# Side-chain replacements in a minibinder against ribosome-binding factor A

The binder covered two neighboring patches of bacterial ribosome-binding factor A: a group of strands and one face of a helix near the end of the chain. All structures and effects here were predicted, and none was measured.

Target sequence: MNQRNHRLSELIYREIGSIILTEMRDPRFKDLTITGVKLNDDLSYAKVYFTIPDHTKIKETAKALNHAQGFFRSKIGERIDIKYIPQIKFYFDESQQNADKIEQIFREIHSEKLNS

Starting binder, 79 residues: SEEEEDAGLPPPIRTRRRLQRLEMRRLVYLREKAKERGDEELLREVERYMRILRENRDLSPEELNDIHNAIMRFVKRVR

A model of the two together, with the target as the first chain:
């Protein structure tokens, strides 16, 4: 329905990924992947989702990313031609882990049916 | 081919699209289990989430997570 929200979220997604790769040297961000961006309806706020391979570092990575919110907003303002830069907050993307848990349960269910 | 339709998408988006298709298959399974058990409330809940997936092409990770949590609850009711 709201094509402008989709286009802006894709642009923010691309630019944040680029900023992390090219303009930040924090080793905590070395293996970080941005997995999605969700804007609210009035475009004032963006939830930015990420994942990292080492899950013991999720809390510190999220803290570091969110501490750098102002840096990200400044860089987005330089790269994207928009009048108002949304507030940005980073969240860990749990969707793959949840899918893995469900897959394991369904494997167990199907294994039980092999006895018939 | 679903893999061919996703080929031009960034890897995280392709993964999310694949997860949405997997969720639909799991909901189809649960719908059949609800029918077998005569569990009308479960059937109605499962069909609601199936409609959400059918009508939405690009769920956010948060929205996909809500469906994951619902599926976990439904599985417990049919095991």
């Amino acid at each position: 329905m709201n094509q402008r929200n989709h286009r802006l979220s894709e642009l923010i997604y691309r630019e944040i990924g680029s900023i992390i790769l090219t303009e930040m040297r924090d080793p905590r961000f070395k293996d970080l992947t941005i997995t999605g961006v969700k804007l609210n309806d009035d475009l004032s706020y963006a939830k930015v989702y990420f994942t990292i391979p080492d899950h013991t570092k999720i809390k510190e990575t999220a803290k570091a990313l969110n501490h750098a919110q102002g840096f990200f907003r400044s860089k987005i303002g330089e790269r994207i031609d928009i009048k108002y830069i949304p507030q940005i907050k980073f969240y860990f993307d749990e969707s793959q882990q949840n899918a893995d848990k469900i897959e394991q349960i369904f494997r167990e269910i199907h294994s039980e049916k092999l006895n018939s | 081919s679903e893999e061919e339709e996703d080929a031009g998408l960034p890897p995280p988006i392709r993964t999310r699209r694949r997860l949405q298709r997997l969720e639909m298959r799991r909901l189809v399974y649960l719908r059949e289990k609800a029918k077998e058990r005569g569990d009308e409330e479960l059937l109605r809940e499962v069909e609601r989430y199936m409609r959400i997936l059918r009508e939405n092409r690009d769920l956010s990770p948060e929205e996909l997570n809500d469906i994951h949590n619902a599926i976990m609850r439904f599985v417990k009711r049919v095991r």

Every replacement was made in the binder, and each variant was built on the running best and compared with it.

## Glutamate 62 to arginine

Glu62, in the binder's fourth helix, formed a salt bridge with target Lys47 and a hydrogen bond to target Tyr49. Predicted binding deteriorated sharply after its replacement by arginine. No reliable pose emerged, probably because a positive charge now faced the lysine.

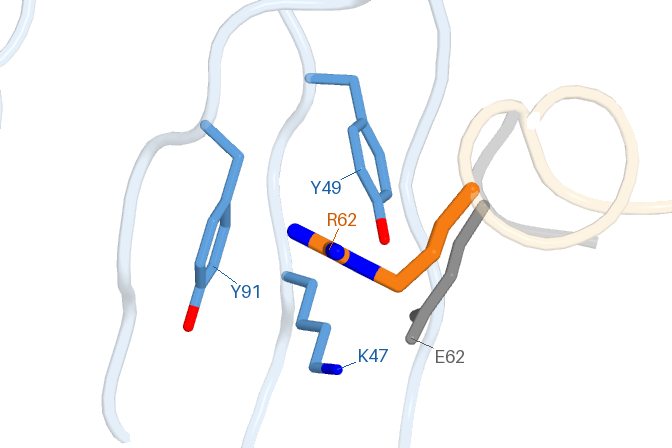
Glutamate 62 (old side chain, gray) to arginine (new, orange), overlaid on the earlier pose, with target Lys47, Tyr49 and Tyr91 in blue. Dashes in these pictures mark polar contacts in a single prediction; only those that persist from model to model count as bonds in the text.

## Proline 12 to asparagine

Pro12, in the binder's second helix, rested against target Thr35. The predicted consequence of asparagine was weakened binding. The complex could not be modelled confidently; the rigid, nonpolar ring may have helped seat the helix against the strand.

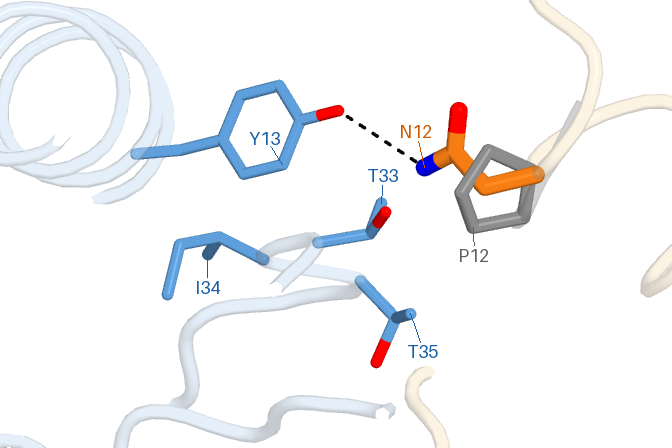
Proline 12 to asparagine, with target Tyr13, Thr33, Ile34 and Thr35.

## Histidine 68 to tyrosine

His68, in the fourth helix, lay against target Ser95, Asn98, Ala99 and Ile102. The tyrosine variant was predicted to be a stronger binder and became the running best. Tyr68 touched target Asn98, Lys101 and Ile102, while binder Leu22 gained contact with target Ala99 and Glu103. The larger ring probably covered the nonpolar parts of this helix face better.

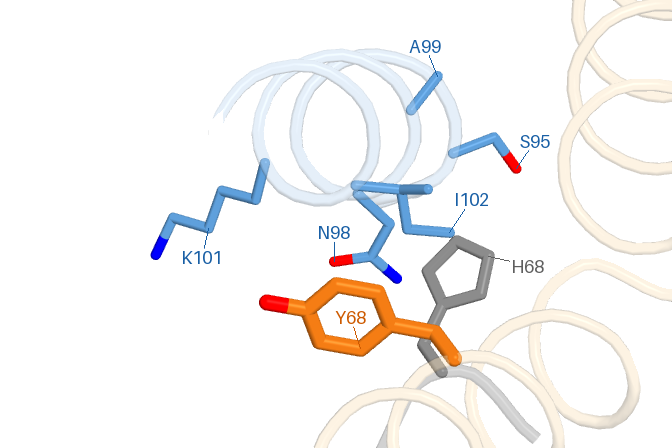
Histidine 68 to tyrosine, with target Ser95, Asn98, Ala99, Lys101 and Ile102.

## Leucine 19 to glutamine

Leu19, in the second helix, touched target Ser95 and Ala99. Modelled binding remained comparable with glutamine, which was not retained. Gln19 kept only Ala99, and binder Leu22 lost its contacts. Binder Asn65 and Tyr68 now reached target Ser95, perhaps compensating.

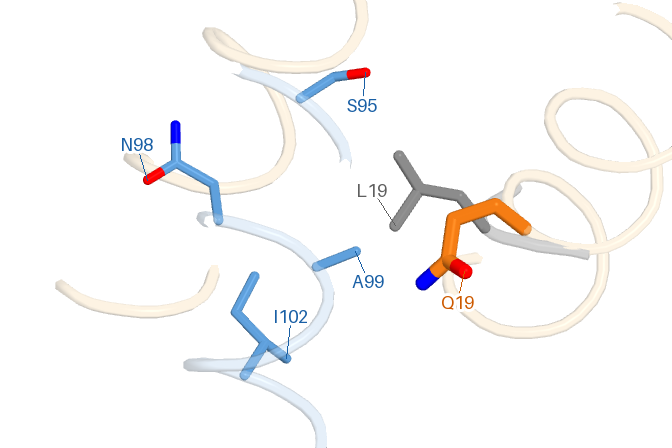
Leucine 19 to glutamine, with target Ser95, Asn98, Ala99 and Ile102.

## Proline 61 to glycine

Pro61, at the start of the fourth helix, sat against target Tyr49 and Asp93. The computed consequence of glycine was greatly weakened binding, with no dependable pose. Losing the ring probably removed packing and loosened the backbone at once.

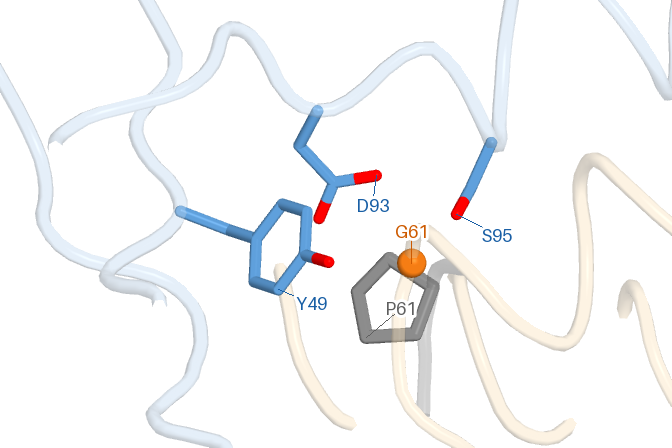
Proline 61 to glycine, with target Tyr49, Asp93 and Ser95.

## Asparagine 65 to tryptophan

Asn65, in the fourth helix, was hydrogen-bonded to target Asn98. The tryptophan variant, set against the running best, was a far weaker binder in prediction. Its placement was uncertain, and the indole may have been too bulky for this polar spot.

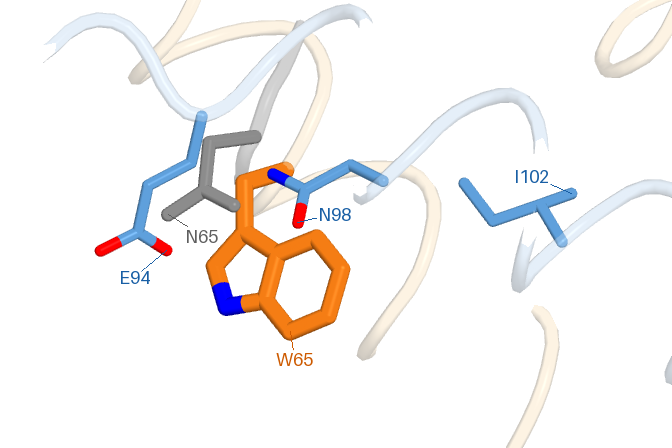
Asparagine 65 to tryptophan, with target Glu94, Asn98 and Ile102.

## Glutamate 63 to leucine

Glu63, also in the fourth helix, formed a salt bridge with target Lys38. Predicted binding stayed comparable with leucine, and the running best stood. Leu63 made no lasting target contact, while binder Arg18 gained a hydrogen bond to target Gln96. The salt bridge appeared dispensable.

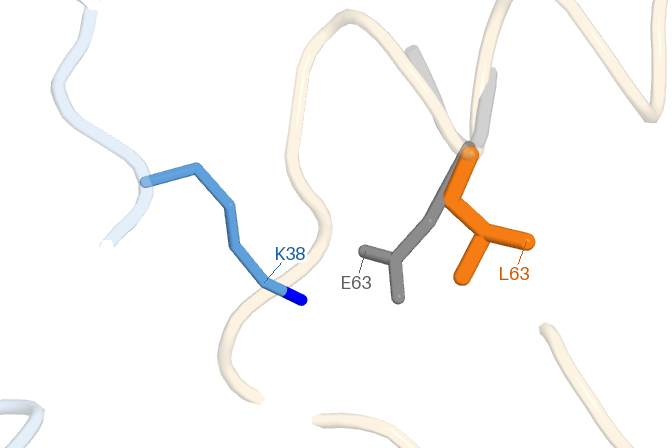
Glutamate 63 to leucine, with target Lys38.

## Glutamate 62 to glutamine and asparagine 65 to phenylalanine

Binder Glu62 touched target Tyr49 and paired with Lys47, and binder Asn65 bonded to target Asn98. The predicted consequence of replacing both was severely weakened binding. No trustworthy pose was found. The lost charge, the added bulk or both could have been responsible, though the result echoed that of Trp65.

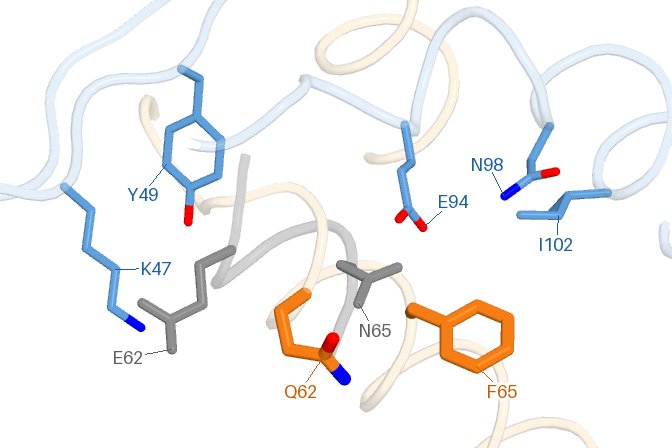
Glutamate 62 to glutamine and asparagine 65 to phenylalanine, with target Lys47, Tyr49, Glu94, Asn98 and Ile102.

## Tyrosine 49 to glutamate and arginine 79 to tyrosine

The binder's own Tyr49, in its third helix, had no stable target contact, while its terminal Arg79 formed salt bridges with target Glu108 and Glu112. The double variant was modelled as a stronger binder and became the running best. Glu49 likewise stayed off the target, and Tyr79 lay against target Ile109. Binder Leu30 gained contact with target Phe106, and binder Arg18 bonded to target Gln96. Added nonpolar packing may have helped, but neither replacement was tested alone.

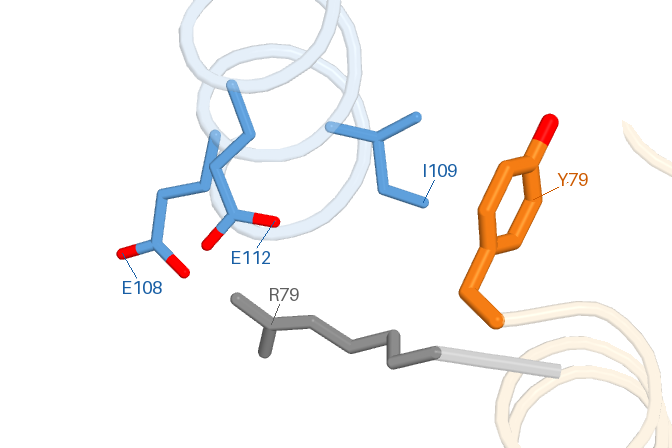
Arginine 79 to tyrosine, with target Glu108, Ile109 and Glu112.

## Valine 78 to isoleucine

Val78, late in the fourth helix, made no persistent target contact. Expected binding remained comparable with isoleucine, which was not kept. Ile78 made none either, so the extra carbon presumably had nothing to reach.

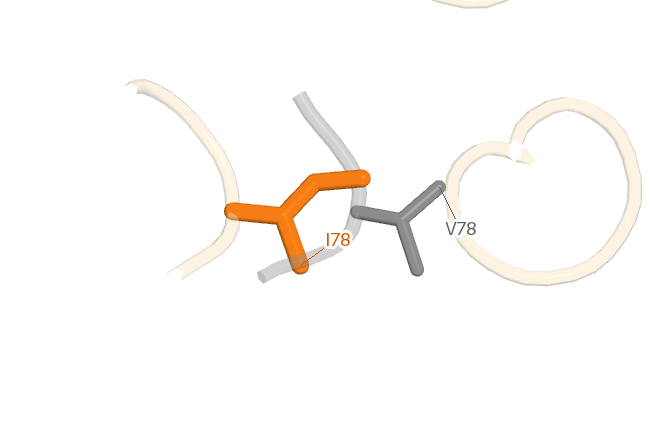
Valine 78 to isoleucine, with no target residue near enough to draw.

## Leucine 30 to arginine

Leu30, in the second helix, leaned on target Phe106. The predicted consequence of arginine was much weaker binding. Arg30 held no target contact, and contacts shifted along the helix, with binder Arg26 losing target Ile102. A charged side chain probably suited this hydrophobic neighborhood poorly.

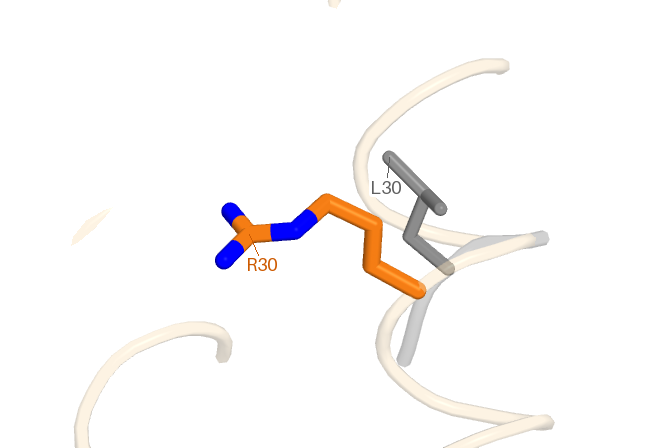
Leucine 30 to arginine, with the earlier binder overlaid on the new pose and no target residue near enough to draw.

## Glutamate 62 to aspartate

Binder Glu62 still paired with target Lys47. The aspartate variant was computed to be an equivalent binder and was not carried forward. Asp62 kept the salt bridge and both touched and hydrogen-bonded to target Tyr49. Taken with the arginine variant, this suggested that charge mattered more than length.

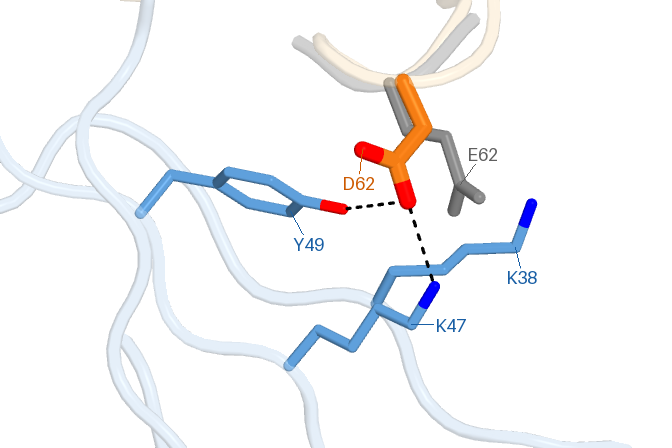
Glutamate 62 to aspartate, with target Lys38, Lys47 and Tyr49.

## Glutamate 23 to serine

Glu23, in the second helix, only grazed target Ile102. Predicted binding deteriorated with serine. Ser23 grazed the same residue, so its own contacts did not explain the loss. Contacts shifted along the helix, and serine's lower helix propensity may have contributed.

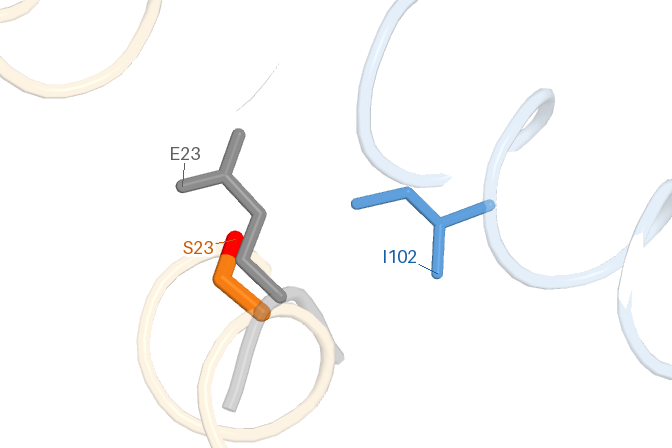
Glutamate 23 to serine, with target Ile102 and the earlier binder overlaid on the new pose.

## Tyrosine 68 to arginine

Binder Tyr68 covered target Asn98, Lys101 and Ile102. The modelled consequence of arginine was greatly weakened binding. Arg68 bonded to the backbone of target Ser95 and touched Asn98, Ala99 and Ile102, while binder Leu19 lost target Ser95 and Gln96. A flexible cation near target Lys101 was probably a poor substitute for a ring.

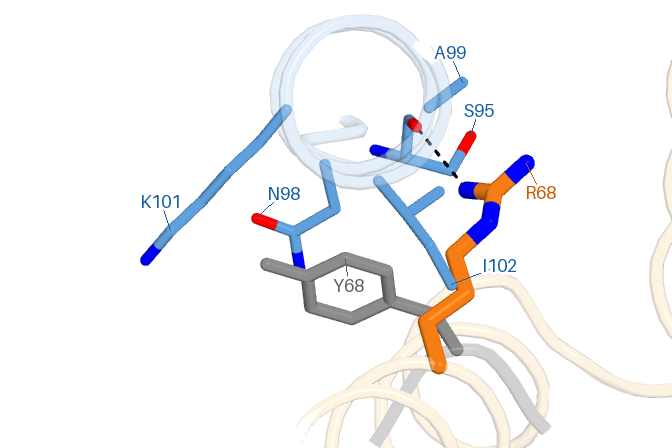
Tyrosine 68 to arginine, with target Ser95, Asn98, Ala99, Lys101 and Ile102.

## Methionine 72 to arginine

Met72, in the fourth helix, rested on target Ile105. The arginine variant was predicted to be a weaker binder than the running best. Arg72 kept no regular target contact, probably because isoleucine offered its charge no partner.

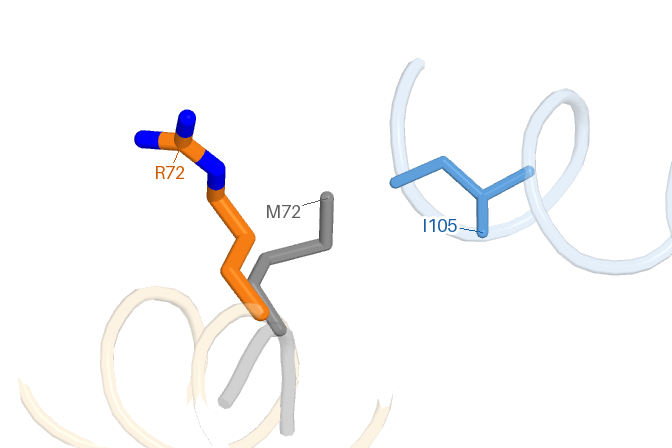
Methionine 72 to arginine, with target Ile105.

## Arginine 16 to leucine and glutamate 63 to valine

Arg16, in the second helix, hydrogen-bonded to the backbone of target Thr35, and binder Glu63 paired with target Lys38. Computed binding remained comparable after both replacements, and neither was retained. Leu16 only brushed target Thr35, Asp93 and Ser95, and Val63 lost contact. Neither polar interaction seemed essential, although new contact between binder Leu64 and target Ser95 may have offset a loss.

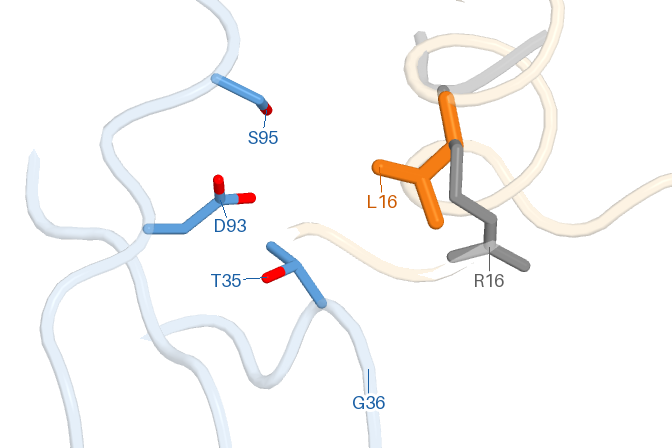
Arginine 16 to leucine, with target Thr35, Gly36, Asp93 and Ser95.

## Arginine 26 to leucine

Arg26, in the second helix, lay across target Ile102 and Phe106 and formed a salt bridge with Glu103. The predicted consequence of leucine was strengthened binding, and the replacement was kept. Leu26 touched target Ile102, Ile105 and Phe106, while binder Thr15 gained target Ser95 and Gln96 and binder Tyr29 left Phe106. Fitting this hydrophobic cluster apparently outweighed the salt bridge.

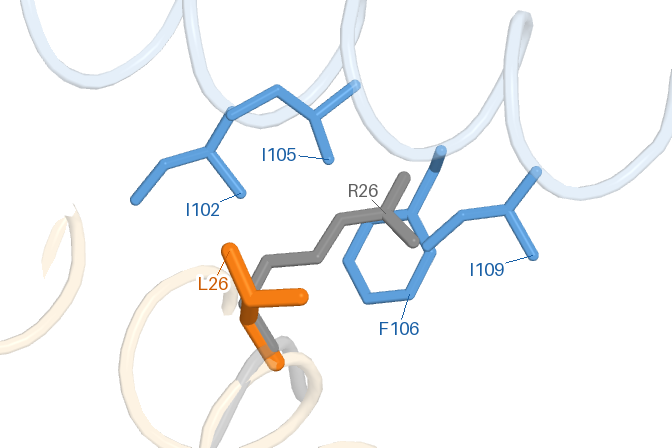
Arginine 26 to leucine, with target Ile102, Ile105, Phe106 and Ile109 and the earlier binder overlaid on the new pose.

## The final design

The overall best carried histidine 68 to tyrosine, tyrosine 49 to glutamate, arginine 79 to tyrosine and arginine 26 to leucine. It was predicted to bind far better than the starting design, with a confidently modelled interface.

Final binder: SEEEEDAGLPPPIRTRRRLQRLEMRLLVYLREKAKERGDEELLREVEREMRILRENRDLSPEELNDIYNAIMRFVKRVY

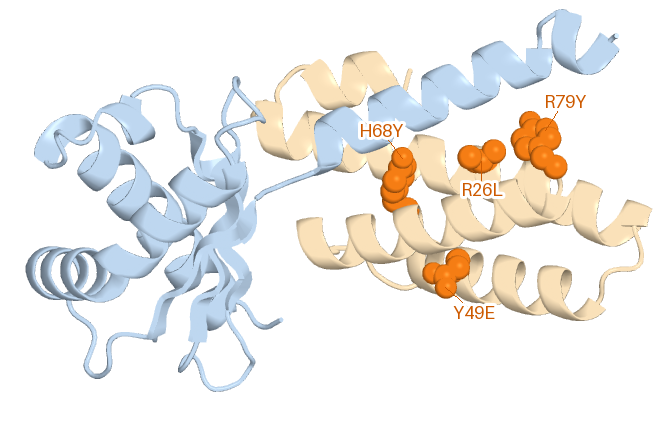
The final complex, with the target pale blue, the binder pale orange and side chains that differ from the start as orange spheres.

## What this target wants

Along the target helix, the predictions favored nonpolar cover for Ile102, Ile105 and Phe106: leucine at binder position 26, tyrosine at 68 and methionine at 72. Leucine was also preferred at 30, although it made no steady contact in the final model. Arginine fared worse at all four positions.

Around the target strands, they favored an acidic side chain at binder position 62 opposite target Lys47, and prolines at 12 and 61 against target Thr35 and Tyr49. Beside target Asn98, they favored the small, polar asparagine at binder position 65.

Binder positions 19, 63 and 78 tolerated the replacements tried, as did 16 when changed together with 63. The predictions argued against a positive charge at 62, a bulky ring at 65, glycine at 61, asparagine at 12 and serine at 23.